# Reading a minibinder's interface with a Pseudomonas secretion protein

The starting design is an 87-residue minibinder that lays a helix and a strand against its target, a type III secretion protein from Pseudomonas.

Target sequence: MSREDDILQAFAMKLGLPGLKFDASRVCQLTVEGLKLALYDNRTRRSVTILCELADSSMSSGEVEDWQKFLFESQFQFLHKDTPVVGFNSASGEMVAMNHIADDELSLSRLCAKLNELIEWVLEGAHQFSMRSRAAFIGLTSPTYQPANSLRRGHHA

Starting design: MLTKEEERRLYLYRFVLRNIFNILLSDDDDDDVANVDGGGVVRIPPPFLKRDPDGNETRVGTVVVVIDDDGKISVYSFTFRIEIWNR

This is the structural model for those sequences.
């Protein structure tokens, strides 16, 4: 059982999700209020790679193009900052934001901090895109009082 | 257009979500405390987590957010869901 397995096990137990573990491909997938997250035990980089999908199923094809352009522009605007890397998964057609946590920096607290930072970055980007485009905020989990147009698997209150 | 109350709830929901793993993994903390722009103090008690003895792939819980704005107390409740995603 690797150190990465031990840390993920501690994370899973604290969340109350004992089935949260790396699969045969060393990938662990979960959702948080509909945000699709993944952890990859990246032995090539000697790191754990954390990922968040940036897709929004409620966007038109034109909105998706604008969203992708916005994401690429943000990468250049913050070139000197430690921001998530954005990539395109051609197999799924989804944009993905990712960060790497080096093995020598990996701990339960560091994993939690980096996951929160990734979520914050994704949510802030979606909010800024929504304000810029005047489109309804539709790219992420629906909160209790959001318009219902983009609901996926969130709760209604 | 969102009302002022809807905007505040959305802001607080996003605040909870961006801190969710710190909130959920805090052992024995009484409350998490943060300041919110606009002068309020945000206090988040330990969340109420449902035990799911028959389901190991979904966690549902409630986060309560208490705002003290110069003695005016507001209380917000957010239900959240974390799921293991398998194909």
């Amino acid at each position: 059982m690797s150190r990465e397995d031990d840390i993920l096990q501690a994370f899973a137990m604290k969340l109350g999700l004992p089935g949260l573990k790396f699969d045969a491909s060393r990938v662990c997938q979960l959702t948080v209020e509909g945000l699709k997250l993944a952890l990859y035990d990246n032995r090539t980089r000697r790191s754990v790679t954390i990922l968040c999908e940036l897709a929004d199923s409620s966007m038109s094809s034109g909105e998706v193009e604008d969203w992708q352009k916005f994401l690429f522009e943000s990468q250049f605007q913050f070139l000197h900052k430690d921001t998530p890397v954005v990539g395109f998964n051609s197999a799924s057609g989804e944009m993905v934001a990712m960060n790497h946590i080096a093995d020598d920096e990996l701990s339960l607290s560091r994993l939690c901090a980096k996951l929160n930072e990734l979520i914050e970055w994704v949510l802030e980007g979606a909010h800024q895109f929504s304000m810029r485009s005047r489109a309804a905020f539709i790219g992420l989990t629906s909160p209790t009082y959001q318009p219902a147009n983009s609901l996926r698997r969130g709760h209604h209150a | 257009m969102l009302t002022k109350e809807e905007e505040r709830r959305l802001y607080l929901y996003r605040f909870v979500l961006r801190n969710i793993f710190n909130i959920l993994l805090s052992d024995d903390d009484d409350d998490d405390v943060a300041n919110v722009d606009g002068g309020g103090v945000v206090r988040i008690p330990p969340p109420f987590l449902k035990r799911d003895p028959d389901g190991n792939e979904t966690r549902v819980g409630t986060v309560v957010v208490v705002i003290d704005d110069d003695g005016k107390i507001s209380v917000y409740s957010f239900t959240f869901r974390i799921e293991i995603w398998n194909r």

All structures and binding outcomes here are computed, not measured.

The binder's first helix sets Phe21 into a largely hydrophobic pocket, whose lining includes target Phe11, Leu15, Val32 and Ile119. Its fifth strand and the following loop pair backbone to backbone with target Gln29, Thr31 and Glu33. Each mutant is built on the best design so far, called the reference, and every mutation is in the binder.

## The helix and its pocket

Problem: How does the mutant with alanine in place of Arg9 and tyrosine in place of Asn19 stack up against the reference?

Solution: Far behind in predicted binding. In the reference helix, Arg9 has no lasting target contact and Asn19 only grazes target Asn116. The mutant cannot be placed reliably, so its contacts offer no explanation.

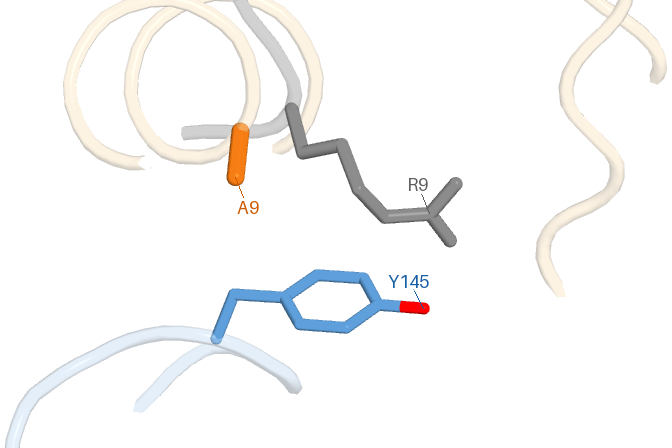
Alanine (orange) in place of Arg9 (gray), overlaid on the reference's placement, with target Tyr145 (blue). These views use one predicted model apiece and draw its polar contacts as dashes; the text follows the consensus of the predictions, so the two can differ.

Problem: With threonine in place of both Arg14 and Phe21, and histidine in place of Arg81, is binding going to be worse?

Solution: Yes, far worse by prediction, with no dependable placement. Small, polar threonine probably cannot fill Phe21's pocket. However, Arg14 lightly touched target Leu123 and His127, and Arg81 bonded through its backbone to target Glu33, so the blame may be shared.

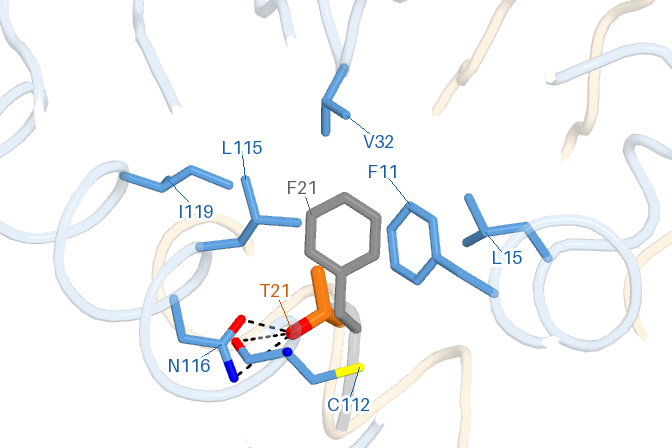
Threonine in place of Phe21, with target residues including Phe11, Leu15, Val32 and Ile119.

Problem: Do tryptophan in place of Arg14 and glutamine in place of Leu17 make a weaker or stronger partner?

Solution: Weaker, the prediction suggests. The binder shifts, and Trp14 rests against target Glu124. Gln17 keeps leucine's contact with target Leu123 but loses target Glu33. A polar amide may suit this helix face less well, though neither mutation is tested alone.

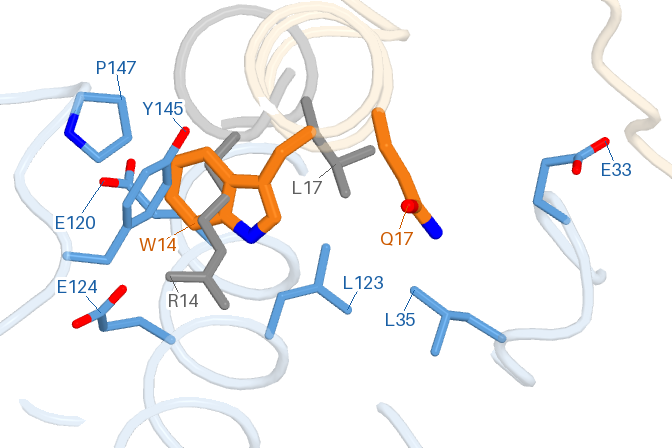
Glutamine in place of Leu17 and tryptophan in place of Arg14, with target Glu33, Leu123 and Glu124.

Problem: Would valine in place of Ile20 make binding weaker or stronger?

Solution: Weaker, as modelled. Both helix side chains only skim target Val32, Asn116 and Ile119, so the contacts do not explain it. Valine is smaller and less suited to helices, which may loosen the binder's own packing.

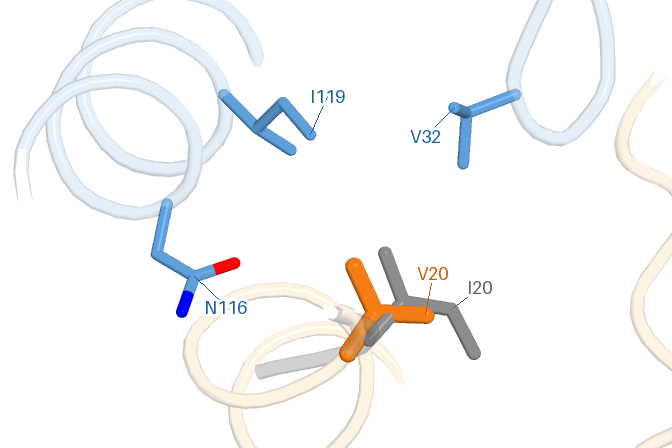
Valine in place of Ile20, with target Val32, Asn116 and Ile119.

## The pairing strand and the helix beside it

Problem: Is leucine in place of Glu83 affinity-enhancing, affinity-reducing or neutral?

Solution: Affinity-reducing, by prediction. The strand's backbone hydrogen bond to target Thr31 survives, leaving the cause unclear. A polar side chain may be a better neighbor for that threonine's hydroxyl.

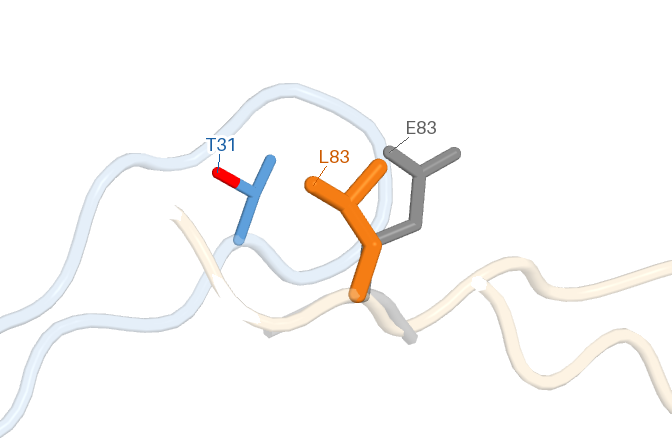
Leucine in place of Glu83, with target Thr31.

Problem: How does the mutant with phenylalanine in place of Leu10, leucine in place of Phe21 and glutamate in place of Asp27 compare with the reference?

Solution: Its predicted binding falls far behind, and its position is uncertain. Leu10 had no persistent contact, while Asp27, in a loop, formed a salt bridge with target Lys14. Losing Phe21's ring from the pocket is a plausible cause, but is not isolated.

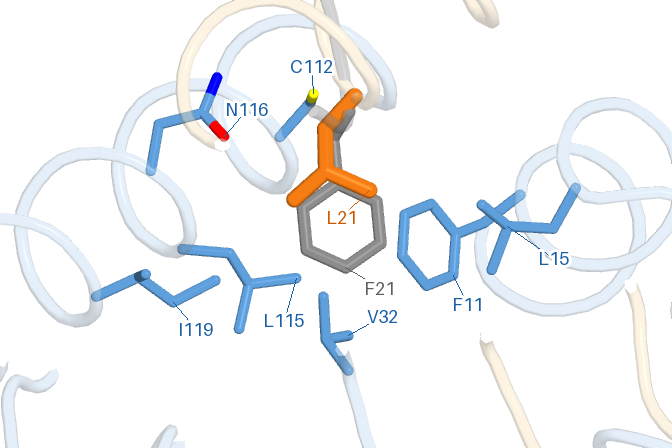
Leucine in place of Phe21, with target residues including Phe11, Leu15, Cys112 and Leu115.

Problem: Are lysine in place of Arg9 and tyrosine in place of Phe80 going to worsen binding?

Solution: No, it is predicted to be about equal. Lys9 keeps the positive charge and still has no regular target partner. On the strand, Tyr80 leans against target Glu33 as phenylalanine did, suggesting the added hydroxyl is tolerated. The reference stays.

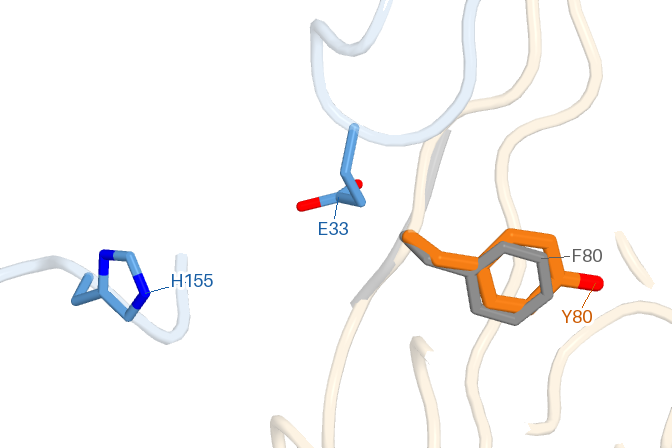
Tyrosine in place of Phe80, with target Glu33 and His155.

Problem: Is the mutant with tryptophan in place of Tyr13 and glutamine in place of Arg81 a weaker or stronger partner?

Solution: Weaker, it appears from the model. Trp13 still touches target Glu33 but loses tyrosine's hydrogen bond to it, along with packing against target Ser142 and Pro143. Gln81 preserves the strand's backbone bonds, making the helix mutation the likelier cause.

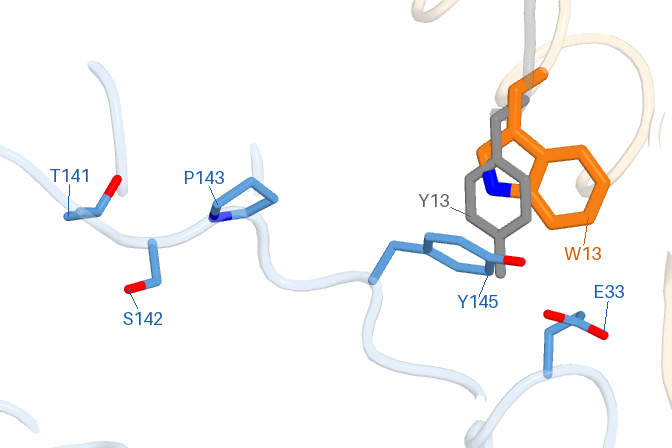
Tryptophan in place of Tyr13, with target Glu33, Ser142 and Pro143.

Problem: Would leucine in place of Thr79 weaken or strengthen binding?

Solution: Strengthen it, the model predicts, and this mutant becomes the reference. Either strand residue only brushes target Glu33, but the binder shifts. Its Arg51 now meets target Gly16, and its Thr58 touches target Leu15 and hydrogen-bonds to that backbone, while its Arg59 leaves target Leu17. The benefit therefore seems indirect.

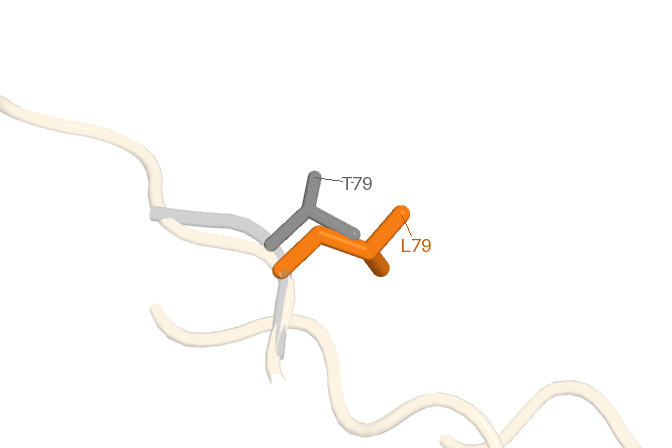
Leucine in place of Thr79, with the earlier binder overlaid on the new placement and no target residue close enough to draw.

## In and around the hydrophobic contacts

Problem: How do methionine in place of Arg8 and valine in place of Ile20 stack up against the reference?

Solution: Behind it in computed binding. Position 8 stays off the interface, and Val20 makes only glancing contacts, now including target Ile119. Binder Arg14 gains a hydrogen bond to target His127, yet the result echoes that of Val20 alone.

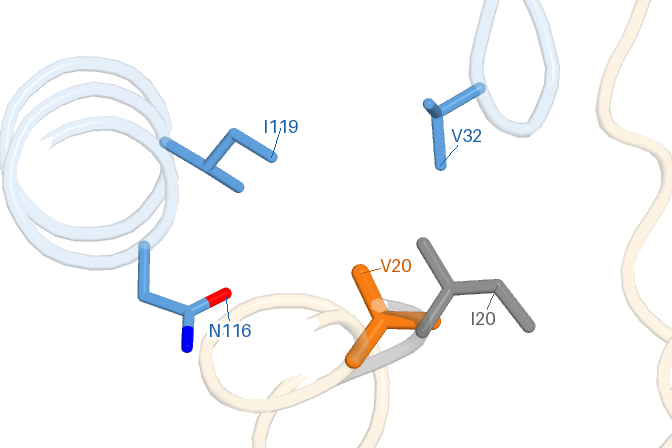
Valine in place of Ile20, beside target Val32, Asn116 and Ile119.

Problem: Will aspartate in place of Glu7 and serine in place of Val66 make binding worse?

Solution: Yes, worse by prediction. Neither position holds the target before or after, but the binder moves. Its Arg14 and Arg59 gain contacts, while its Tyr13 loses packing against target Glu33 and its Asn22 loses a hydrogen bond to target Asn116. Aspartate in the helix or serine in the fourth strand may support the fold less well.

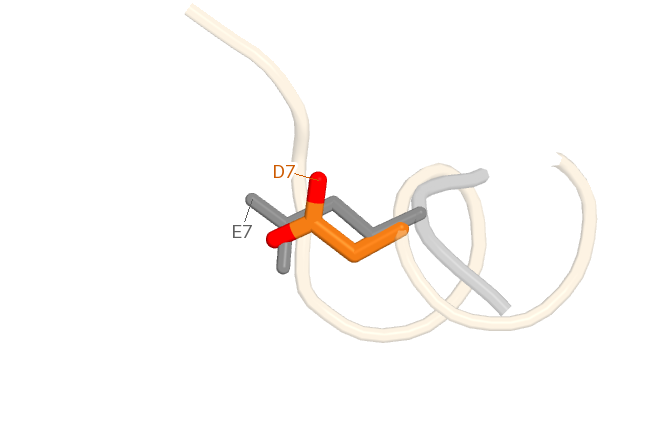
Aspartate in place of Glu7, with the earlier binder overlaid on the new placement and no target residue within drawing range.

Problem: Do leucine in place of Asp68 and valine in place of Ile82 make a weaker or stronger partner?

Solution: Far weaker, as computed. Position 68 stays clear of the target. Val82 retains target Leu17 and Val32 but no longer reaches target Leu15, and the binder shifts, trading contacts elsewhere. The shorter strand side chain may underfill this hydrophobic patch, although Leu68 could also contribute.

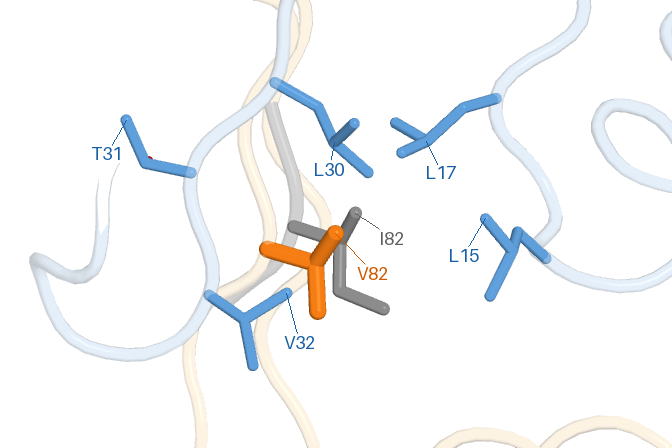
Valine in place of Ile82, with target Leu15, Leu17 and Val32.

## The helix's C-terminal half

Problem: Would alanine in place of Leu25 and leucine in place of Val36 give weaker or stronger binding?

Solution: Stronger is the prediction, and both mutations carry forward. Leu25 touched target Lys14, Leu108, Ser109 and Cys112, whereas Ala25 keeps only Cys112. The binder resettles, and its Asn22 gains a hydrogen bond to the backbone of target Ala113. Less bulk may let the helix seat better, or Leu36, off the interface in the first strand, may act through the fold.

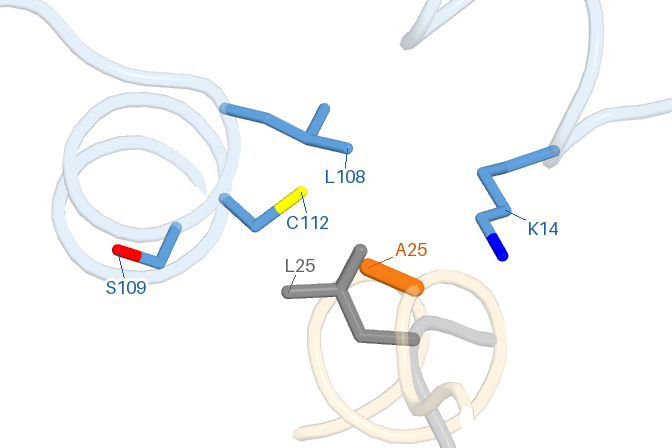
Alanine in place of Leu25, with target Lys14, Leu108, Ser109 and Cys112.

Problem: Together, are lysine in place of Arg8, glutamine in place of Arg18 and glutamate in place of Asn22 affinity-enhancing, affinity-reducing or neutral?

Solution: Sharply affinity-reducing, by prediction. Gln18 keeps target Glu120 and adds target Leu123. Glu22 still hydrogen-bonds to target Asn116, but trades the bond to target Ala113 for packing there and against target Cys112. Position 8 remains unengaged. As the binder shifts, its Ala25, Arg51 and Thr58 lose contacts while others form, leaving no single clear cause.

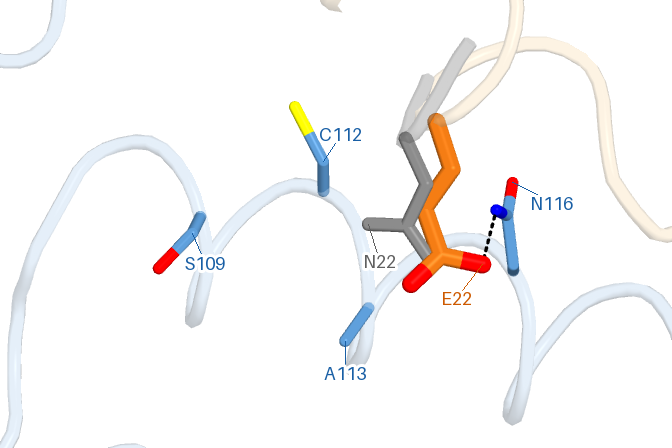
Glutamate in place of Asn22, with target Ser109, Cys112, Ala113 and Asn116.

Problem: How does the mutant with glutamine in place of Arg18 and glutamate in place of both Asn22 and Ile73 stack up?

Solution: Ahead in predicted binding, so it becomes the reference. Gln18 and Glu22 make the contacts just described, and position 73, on the fifth strand, stays off the interface. This time the binder shifts without those losses, and its Arg14 meets target Leu123 and forms a salt bridge with target Glu124. Only positions 8 and 73 distinguish this mutant from the previous one, so residues outside the interface appear to matter.

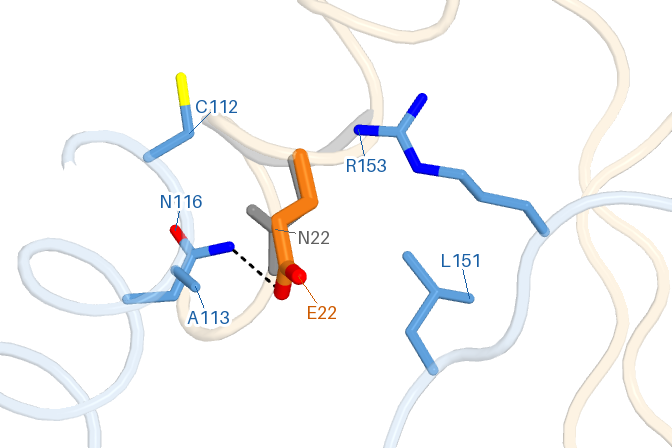
Glutamate in place of Asn22, with the earlier binder overlaid on the new placement beside target Cys112, Ala113 and Asn116.

Problem: Are arginine in place of Gln18, valine in place of Asp32 and threonine in place of Leu79 going to worsen binding?

Solution: No, modelled binding is about equal, and the reference stays. Arg18 keeps target Glu120, loses target Leu123 and adds a backbone hydrogen bond to target Asn116. Binder positions 32 and 79 still make little or no contact. The salt bridges from binder Arg14 and Asp27 disappear, suggesting neither is essential here.

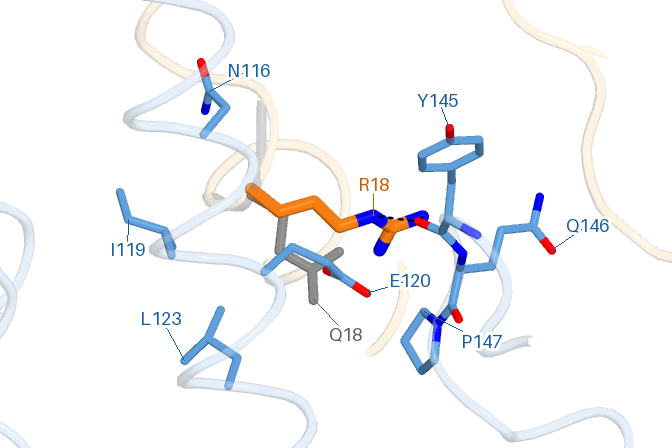
Arginine in place of Gln18, with target Asn116, Glu120 and Leu123.

## The strand edge and adjoining loop

Problem: Does tyrosine in place of Arg81 make a weaker or stronger partner?

Solution: Apparently neither, by prediction, so it is not kept. Both residues bond to target Glu33 through their backbone, which probably explains the tolerance. Binder Asn86 gains contact with target Gln29, while binder Arg14 releases target Leu123 and Glu124, and binder Glu83 loses its side-chain bond to target Thr31.

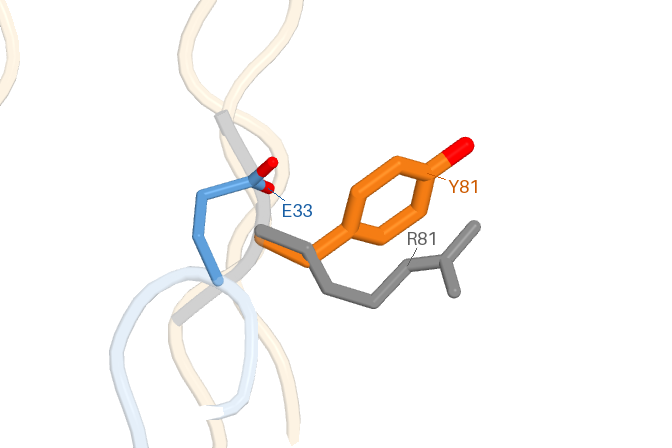
Tyrosine in place of Arg81, with target Glu33.

Problem: Should histidine in place of Asn86 be classed as affinity-enhancing, affinity-reducing or neutral?

Solution: Neutral, as computed, leaving the reference unchanged. Either loop residue merely grazes target Gln29, so little seems to depend on it. Binder Arg14 again lets go of target Leu123 and Glu124 without evident cost.

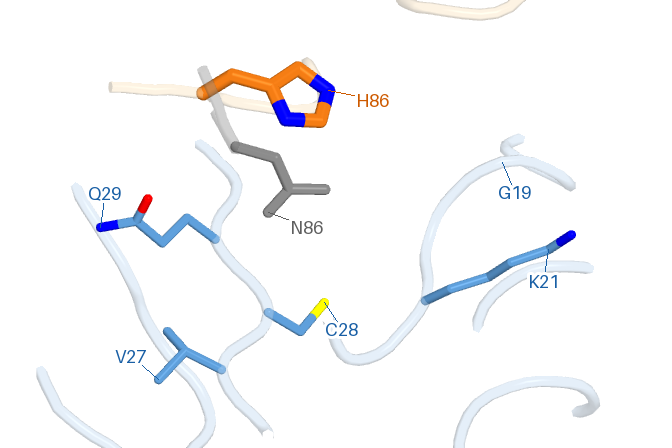
Histidine in place of Asn86, with target Val27, Cys28 and Gln29.

## The whole interface

The best design carries Gln18, Glu22, Ala25, Leu36, Glu73 and Leu79. It is predicted to bind far better than the start, with a confidently modelled interface.

Final design: MLTKEEERRLYLYRFVLQNIFEILASDDDDDDVANLDGGGVVRIPPPFLKRDPDGNETRVGTVVVVIDDDGKESVYSFLFRIEIWNR

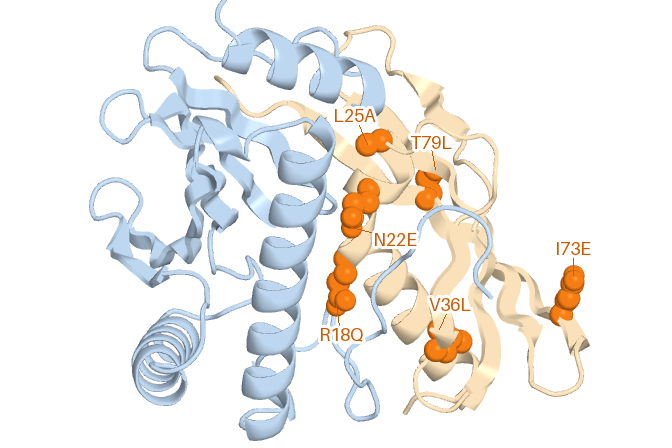
The final complex, with the target pale blue, the binder pale orange and side chains that differ from the start as orange spheres.

## What this target wants

On the binder's helix, the predictions favor keeping phenylalanine at 21 for the hydrophobic pocket, tyrosine at 13 to hydrogen-bond with target Glu33, and leucine at 17, though each was changed only alongside other residues. Isoleucine is preferred to valine at 20. A small Ala25 and polar Gln18 and Glu22 suit the opposing target helix in the combinations kept, but the last two fare poorly alongside Lys8 and Ile73.

Along the binder's strand and loop, the predictions favor backbone pairing through positions 81, 83 and 85, supported by hydrophobic Ile82, Ile84 and Trp85. Glutamate is preferred to leucine at 83. Leu79 helps when introduced alone, though a later combination does about as well without it. Tyrosine at 80 or 81 and histidine at 86 are tolerated.

The predictions argue against shrinking the binder's hydrophobic side chains at 20, 21 and 82, and against assuming that a residue with no target contact is free to change.